Substitutions in a minibinder against dual specificity protein phosphatase 23

The target was dual specificity protein phosphatase 23 from sharks (Selachii), a member of an enzyme family that removes phosphate groups from proteins. The site addressed by the binder was made almost entirely of loops, with aromatic, acidic and basic side chains lying close together.

Target sequence: MTSRCALNRCGELKMASAPHNFSWIEPNKLAGMAMPRLPAHYQYLFDNGIQNLVTLCERKPPYHDTCPGVKIHHIKINDFCSPSFEQIKRFLAIVDEANAKGEGVGVHCLHGLGRTGTMLACYLVKSKKMAGVDAIAEIRRIRHGSIETSGQEKTIIQFHHHIK

The starting design was a helical minibinder of 77 residues: GLVAEIERLAADPNSTDAEFDKLLVEFKRLAEEGPEADSKLRAVVKILDKASENPKYRKPKDNFVKAYQEFRLKLQQ

A model of the two together, with the target as the first chain:
């Protein structure tokens, strides 16, 4: 019987710990976080049903290949930039496909605030049919400091109008 | 410091691109000092991002954002 300290593929005891700034936006479906930095962070994701990690960083996070149970999806967005509508749609499709299989999705950038918050707000716009300003407010309520630029705010509002 | 100087220039309707360029040199110098500069450099970019709702500050904002992005990429290496 295994625990969260279960052996890794090299036979070592493996600890699980949450990535910094980890929170669920929708339980078992979608979570935001800061960049994972340790193998224990990926073990935590797997143990909590997150089998898909969307990385919005310029490069894939360290140790991303140490947990085969967590599939990495790379949607590169430069820091302080906004996603394109195609990148938003790709992110939401990944969430829909994973959730349809009973799998959770994590999304991260560097701090889990700007780029991450933007994608999470767009999820609320689509899945909860929220107006962009309401989605921004809700993500900031759950995840203080989210959505770091006026361009990111505008993108969320424009995305709502785009899919209406 | 750099944050205060950026706040002053971003509030001054008569500030010039040349004044921002001088502060960009200092910004880049601080970036070379290492990861401890991150919080200060990010604060500078956030001030300019807010100011760039006025098109006057769009070019300085873009220059500082580019420099900050280069700093972040260097740290990831």
């Amino acid at each position: 019987m295994t625990s969260r300290c279960a052996l890794n593929r090299c036979g070592e005891l493996k600890m699980a710990s949450a990535p910094h700034n980890f929170s669920w936006i929708e339980p078992n479906k979608l979570a935001g976080m800061a960049m994972p930095r340790l193998p224990a962070h990926y073990q935590y994701l797997f143990d909590n049903g997150i089998q898909n990690l969307v990385t919005l960083c310029e490069r894939k996070p360290p140790y991303h290949d140490t947990c085969p149970g967590v599939k990495i999806h790379h949607i590169k967005i430069n820091d302080f930039c906004s996603p394109s509508f195609e990148q938003i749609k790709r992110f939401l499709a990944i969430v829909d496909e994973a959730n349809a299989k009973g799998e959770g999705v994590g999304v991260h950038c560097l701090h889990g605030l700007g780029r991450t918050g933007t994608m999470l707000a767009c999820y609320l716009v689509k899945s909860k049919k929220m107006a962009g300003v309401d989605a921004i407010a809700e993500i900031r309520r759950i995840r203080h400091g989210s959505i770091e630029t006026s361009g990111q705010e505008k993108t969320i509002i424009q995305f709502h109008h785009h899919i209406k | 410091g750099l944050v205060a100087e950026i706040e002053r220039l971003a509030a001054d309707p008569n500030s010039t691109d040349a004044e921002f360029d001088k502060l960009l040199v200092e910004f880049k110098r601080l970036a070379e000092e290492g990861p401890e500069a991150d919080s200060k450099l990010r604060a500078v970019v956030k001030i300019l991002d807010k100011a760039s709702e006025n098109p006057k500050y769009r070019k300085p904002k873009d220059n500082f954002v580019k420099a900050y992005q280069e700093f972040r990429l260097k740290l990831q290496q």

All structures here were generated by a model, and every effect on binding was predicted from those structures, with nothing measured. Each round tested a substitution in the best design so far, called the reference.

At the start, the binder met the target with helices 3 and 4. From helix 3, R42 formed salt bridges with the target's D79 and E148, K46 also paired with E148, and D49 reached the target's T149 and S150. The binder's R42, V45, K46 and Y68 gathered around the target's F80. From helix 4, Q69 hydrogen-bonded to the backbone of target D79, R72 lay against target L110 and near the like charge of target R37, and L73 rested on target E58.

Round 1 tried N63K in helix 4, which left predicted binding about the same. Neither the asparagine nor the lysine kept up any contact with the target, so the added positive charge had no evident partner. The starting design remained the reference.

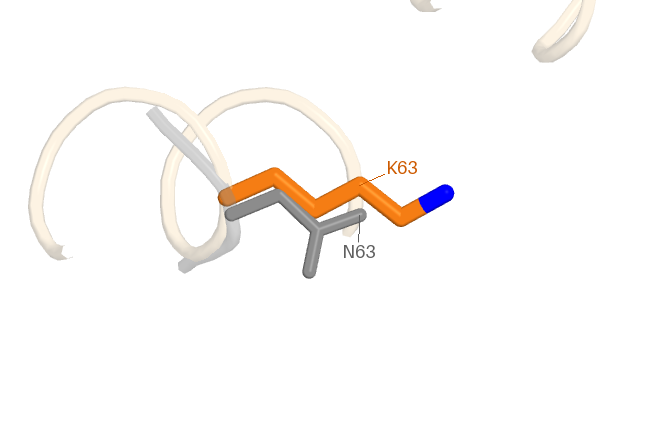
N63K, with no target residue near enough to draw; close-ups show the old side chain in gray, the new one in orange and target residues in blue. Only one of the repeated predictions is pictured each time, with dashes for its possible hydrogen bonds; the text goes by what most predictions agree on, which may be fewer bonds.

Round 2 made D38H in helix 3, and the result was a far poorer predicted binder. The aspartate had only grazed the target's H111, yet with histidine there the model could not place the binder reliably. Perhaps a small acidic group suited the space beside H111 better than another ring, but so light a contact did not fully explain so large a loss.

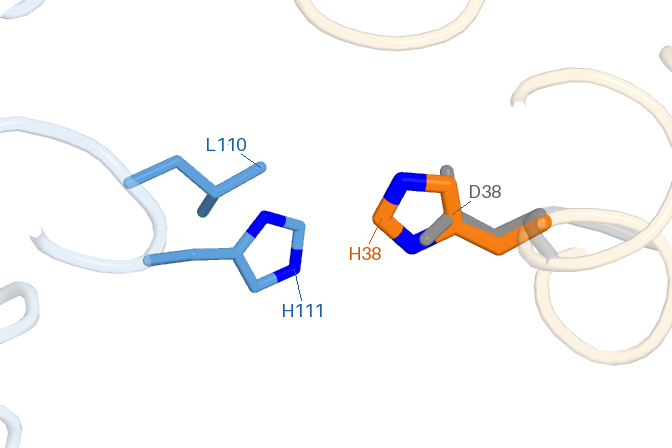
D38H laid onto the earlier design's pose, with target L110 and H111.

Round 3 introduced Q69K in helix 4, which was expected to hurt badly. The glutamine had hydrogen-bonded to the backbone of target D79, and the lysine variant had no dependable binding arrangement. An amide can both donate and accept hydrogen bonds, whereas lysine is longer, charged and only donates. The position probably needed the glutamine's particular geometry, and simply offering a positive charge near an aspartate was no replacement.

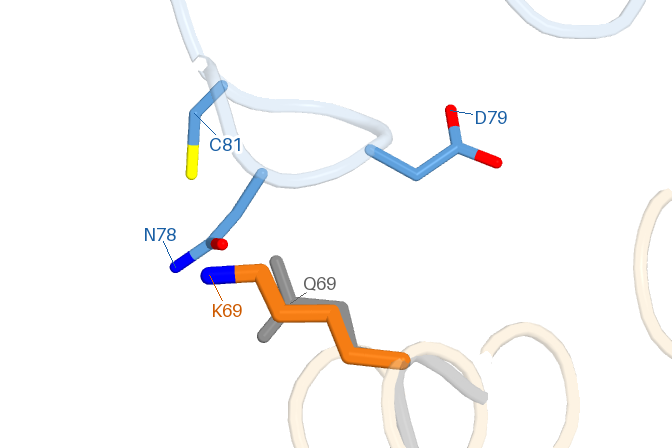
Q69K laid onto the earlier design's pose, with target N78, D79 and C81.

In round 4, Y68F in helix 4 made little predicted difference. Phenylalanine lay against the target's F80 as tyrosine had, suggesting that the hydroxyl was dispensable. Nearby, the binder's D49 gained contact with F80 while R42 lost it, and R72 traded its proximity to target R37 for a salt bridge with target D79. These shifts brought no net advantage, and the tyrosine stayed.

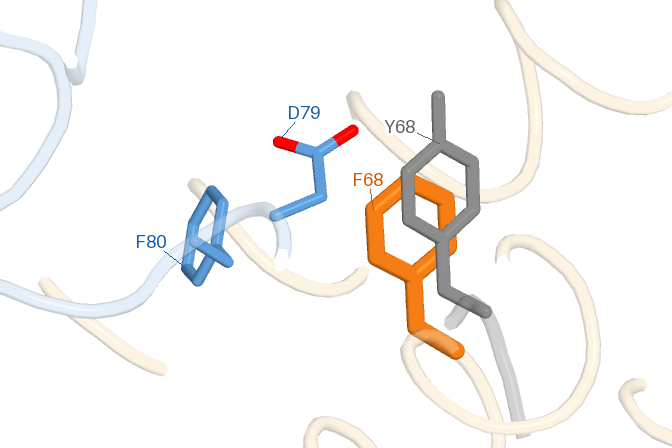
Y68F with target D79 and F80.

Round 5 tested L73F, also in helix 4, and it was predicted to be roughly neutral. The leucine had leaned on the target's E58, while the phenylalanine found no lasting contact. The binder's R72 also no longer sat close to target R37. Either the leucine's contact was worth little or its loss was offset by reduced repulsion. The reference was unchanged.

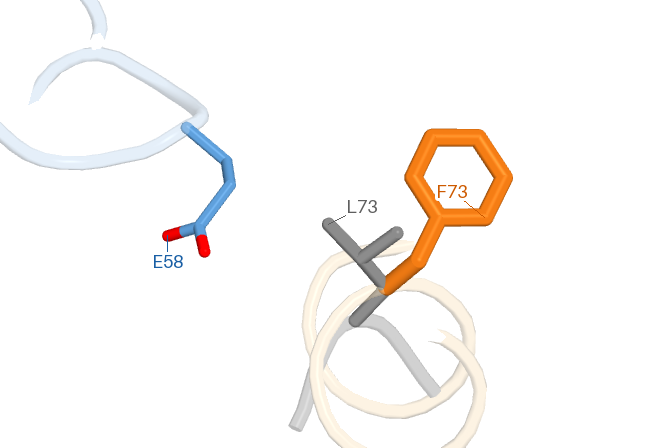
L73F with target E58.

V45Y, the helix 3 substitution of round 6, gave a much poorer predicted binder. Valine had supplied a compact hydrophobic surface against the target's F80, and with tyrosine the model found no convincing complex. Aromatic rings often pair well, but only when there is room. Here the larger side chain probably intruded on the space that F80 needed.

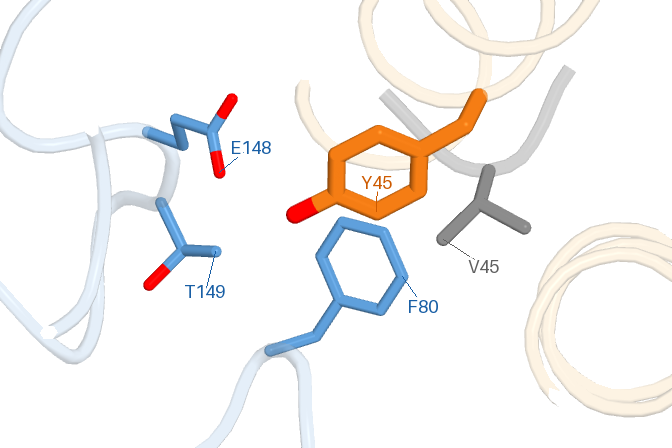
V45Y with target F80, E148 and T149.

Round 7 brought R42H to helix 3, with predicted binding essentially unchanged. Arginine had bridged the target's D79 and E148 and touched F80 and H111. Histidine kept the F80 contact and hydrogen-bonded to E148, but made no salt bridges, and the binder's K46 lost its own bridge to E148 and its contact with F80. In exchange, binder D38 and D49 gained hydrogen bonds to target H111 and S150, respectively, and binder R72 met target D79 and no longer lay near R37. The new contacts may have compensated for the old, but the arginine was retained.

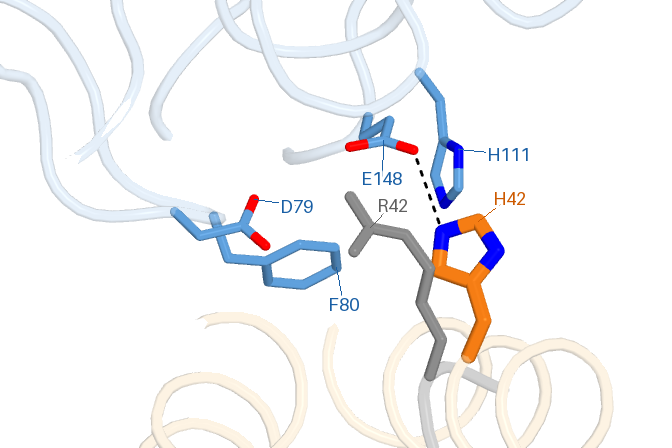
R42H with target D79, F80, H111 and E148.

In round 8, D49K in helix 3 was expected to hurt severely. The aspartate had nestled against the target's T149 and hydrogen-bonded to the backbone of S150, which sits in a helix. With lysine, the binder's placement became uncertain. A short carboxylate is well suited to accepting a hydrogen bond from a backbone NH, and a long, positively charged side chain presumably could not take over that role.

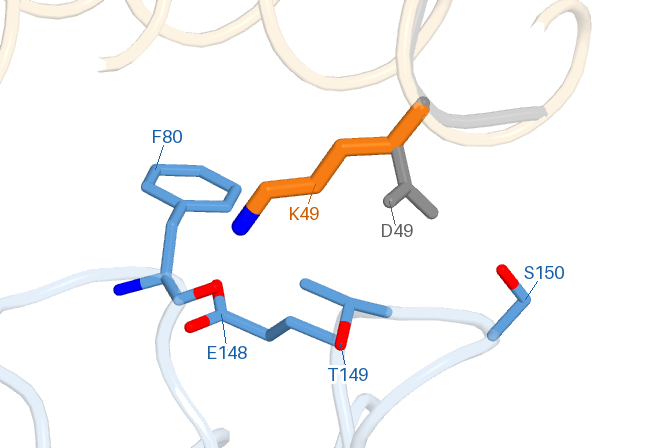
D49K laid onto the earlier design's pose, with target F80, E148, T149 and S150.

Round 9 made Q77G in the binder's C-terminal loop, and the variant was neither a better nor a poorer predicted binder. Both glutamine and glycine merely brushed the target's R59, so the side chain seemed to contribute little. The starting design was still the reference.

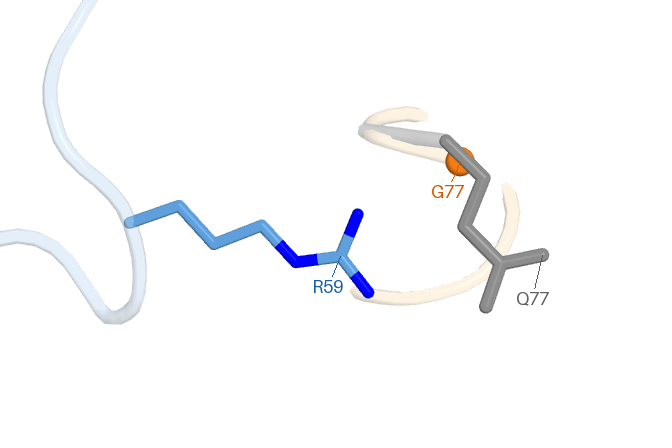
Q77G with target R59.

Round 10 tried L23A in helix 2, which produced a better predicted binder. Neither residue had a persistent contact with the target. Elsewhere, the binder's D38 gained a hydrogen bond to target H111, and K46 came away from target F80. A smaller side chain may have let the binder's helices settle differently, although the contacts did not establish a cause, and the same D38 bond had appeared in round 7 without an overall gain. L23A was carried forward in the new reference.

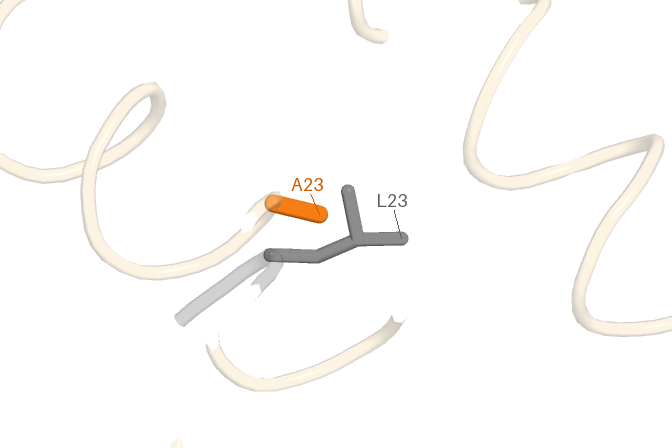
L23A, with no target residue near enough to draw.

Round 11 added V65I in helix 4, and this was expected to help. Valine and isoleucine both sat against the target's F80, and no other contacts changed. Isoleucine keeps valine's branched, hydrophobic character while adding a carbon, so it plausibly filled the space beside the ring more snugly. The reference now carried L23A and V65I.

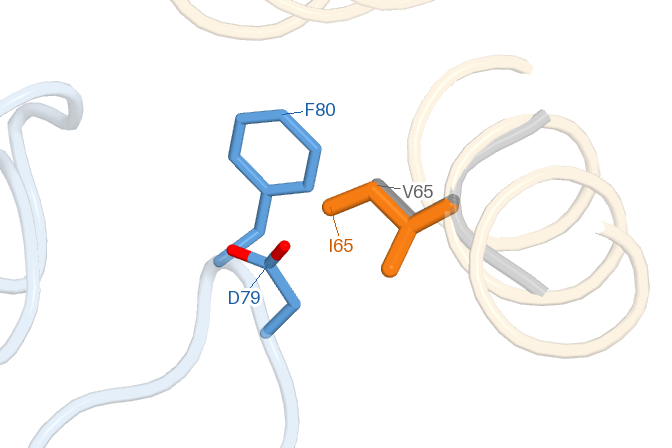
V65I with target D79 and F80.

With D49N in round 12, the design became a far poorer predicted binder. In place of the aspartate's contact with target T149 and its hydrogen bond to the S150 backbone, there was no well-defined complex at all. This was more informative than D49K, because asparagine is nearly the same size as aspartate. Together, the two variants suggested that the position needed the negatively charged carboxylate itself.

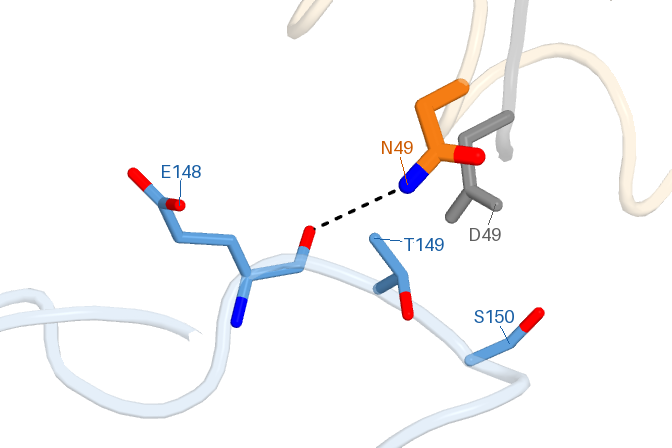
D49N with target E148, T149 and S150.

Round 13 tested Y68L, which was expected to hurt greatly. In this reference the tyrosine touched both D79 and F80 of the target, whereas leucine reached only F80. The binder's R72 gained a salt bridge with D79 and its L73 regained contact with target E58, but neither made up the loss. Since phenylalanine had been tolerated in round 4, the position appeared to need a broad aromatic ring, with hydrophobicity alone being insufficient.

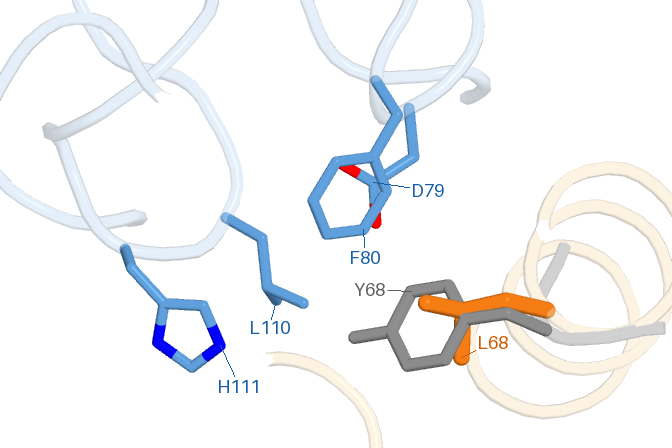
Y68L with target D79, F80, L110 and H111.

In round 14, R72L in helix 4 yielded a much poorer predicted binder. Arginine had lain along the target's L110. Leucine kept that contact and also met target D79, while the binder's Y68 lost its contact with D79. A branched, nonpolar group may have crowded this aspartate or shielded it from water without offering a hydrogen bond. The arginine stayed in the reference.

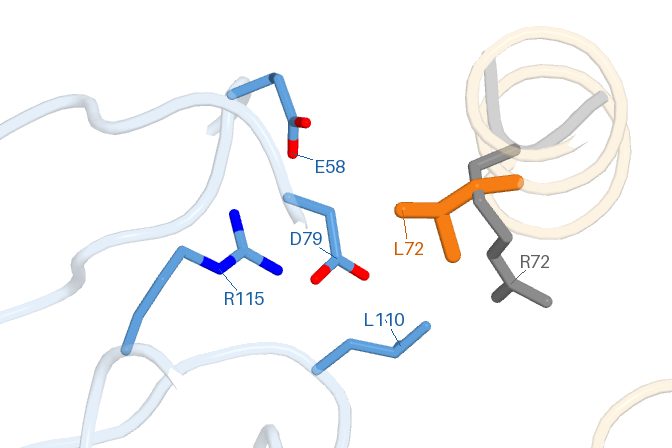
R72L with target E58, D79, L110 and R115.

Round 15 made R42Y, a substitution expected to hurt heavily. The arginine had engaged target D79, F80, H111 and E148, and the tyrosine variant could not be positioned with any certainty. Lost salt bridges were unlikely to be the whole reason, because histidine had given them up at little cost. More probably, the long, rigid tyrosine did not fit a space that accepted either a flexible arginine or a smaller polar ring.

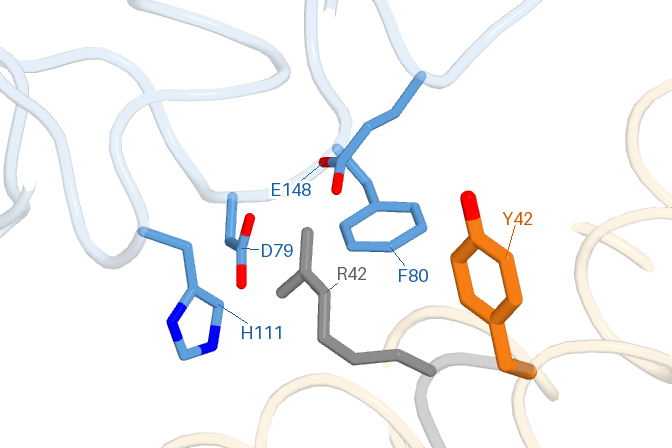
R42Y with target D79, F80, H111 and E148.

R72S, in round 16, gave a far better predicted binder. Where arginine had pressed against the target's L110, serine only skimmed E58, D79 and L110. The new contacts came further along helix 4: the binder's L73 settled on target E58, and its L75 met L110 and formed a backbone hydrogen bond with target R37. Removing the positive charge could not by itself explain the gain, since leucine had done that too. A small polar residue probably suited the neighborhood of D79 and let the end of the helix approach the target. R72S joined the reference.

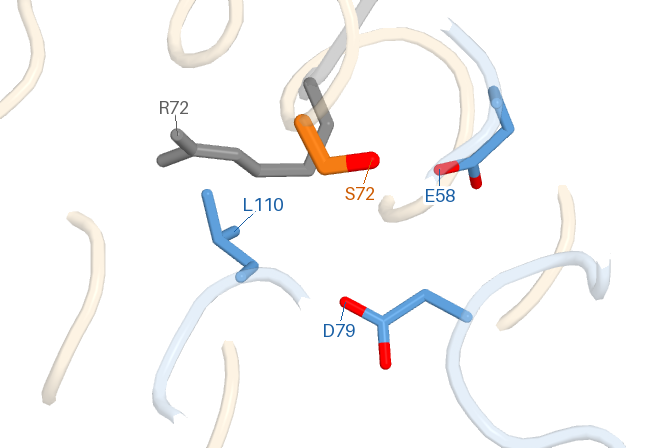
R72S with target E58, D79 and L110.

Round 17 tried I65F, and the variant was a poorer predicted binder. Phenylalanine contacted the target's F80 just as isoleucine had. The binder even gained hydrogen bonds from R42 to target H111 and from S72 to target D79, along with a contact between Q76 and target C57, so the contacts did not explain the decline. Taken with V65I, the result suggested that isoleucine was near the right size and shape, and that a ring overshot it. I65 was kept.

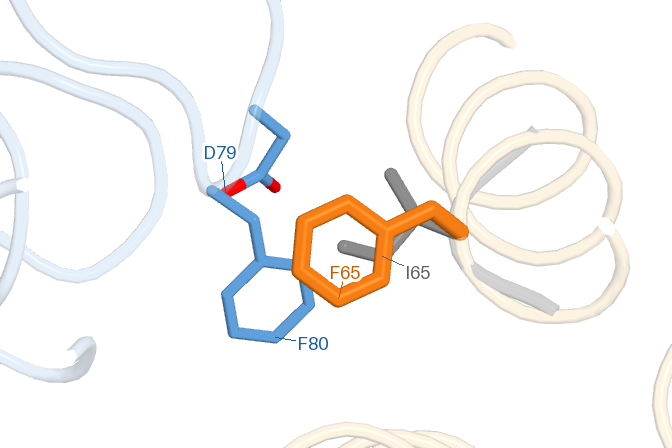
I65F with target D79 and F80.

The best design overall was the one from round 16, carrying L23A, V65I and R72S. It was a far better predicted binder than the starting design, and its interface was modelled with confidence.

Final sequence: GLVAEIERLAADPNSTDAEFDKALVEFKRLAEEGPEADSKLRAVVKILDKASENPKYRKPKDNFIKAYQEFSLKLQQ

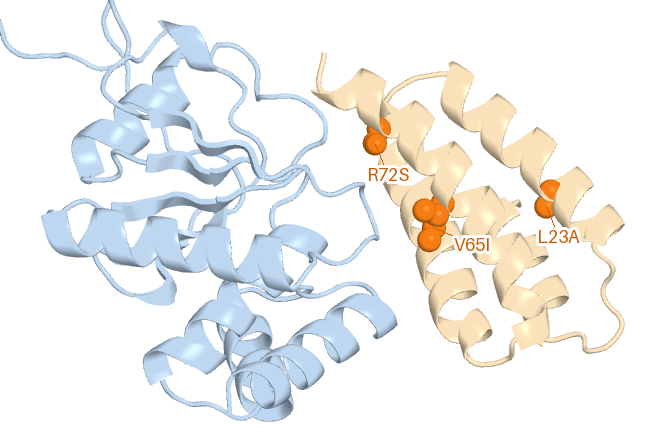
The whole final complex, with the target in pale blue, the binder in pale orange and the side chains that differ from the start as orange spheres.

For this target, the predictions favored a close-fitting hydrophobic surround for its F80, built from a compact V45, a medium-sized I65 and an aromatic ring at binder position 68. Around that core they favored specific polar partners: D49 for the backbone of target S150, Q69 for the backbone of target D79, and D38 for target H111. The binder's R42 and K46 complemented the target's acidic D79 and E148, although histidine was tolerated at 42. A small polar serine was preferred at 72, with L73 and L75 reaching target E58, L110 and R37. Q76 also touched target M35 and hydrogen-bonded to E58 and the R59 backbone, though it was never substituted. Away from the interface, alanine was preferred to leucine at 23.

The predictions disfavored large rings at binder positions 42, 45 and 65, leucine at 68 or 72, histidine at 38, lysine at 69, and loss of the carboxylate at 49. Throughout, additional contacts were no guarantee of better predicted binding, and the size and chemistry of each side chain appeared to matter more.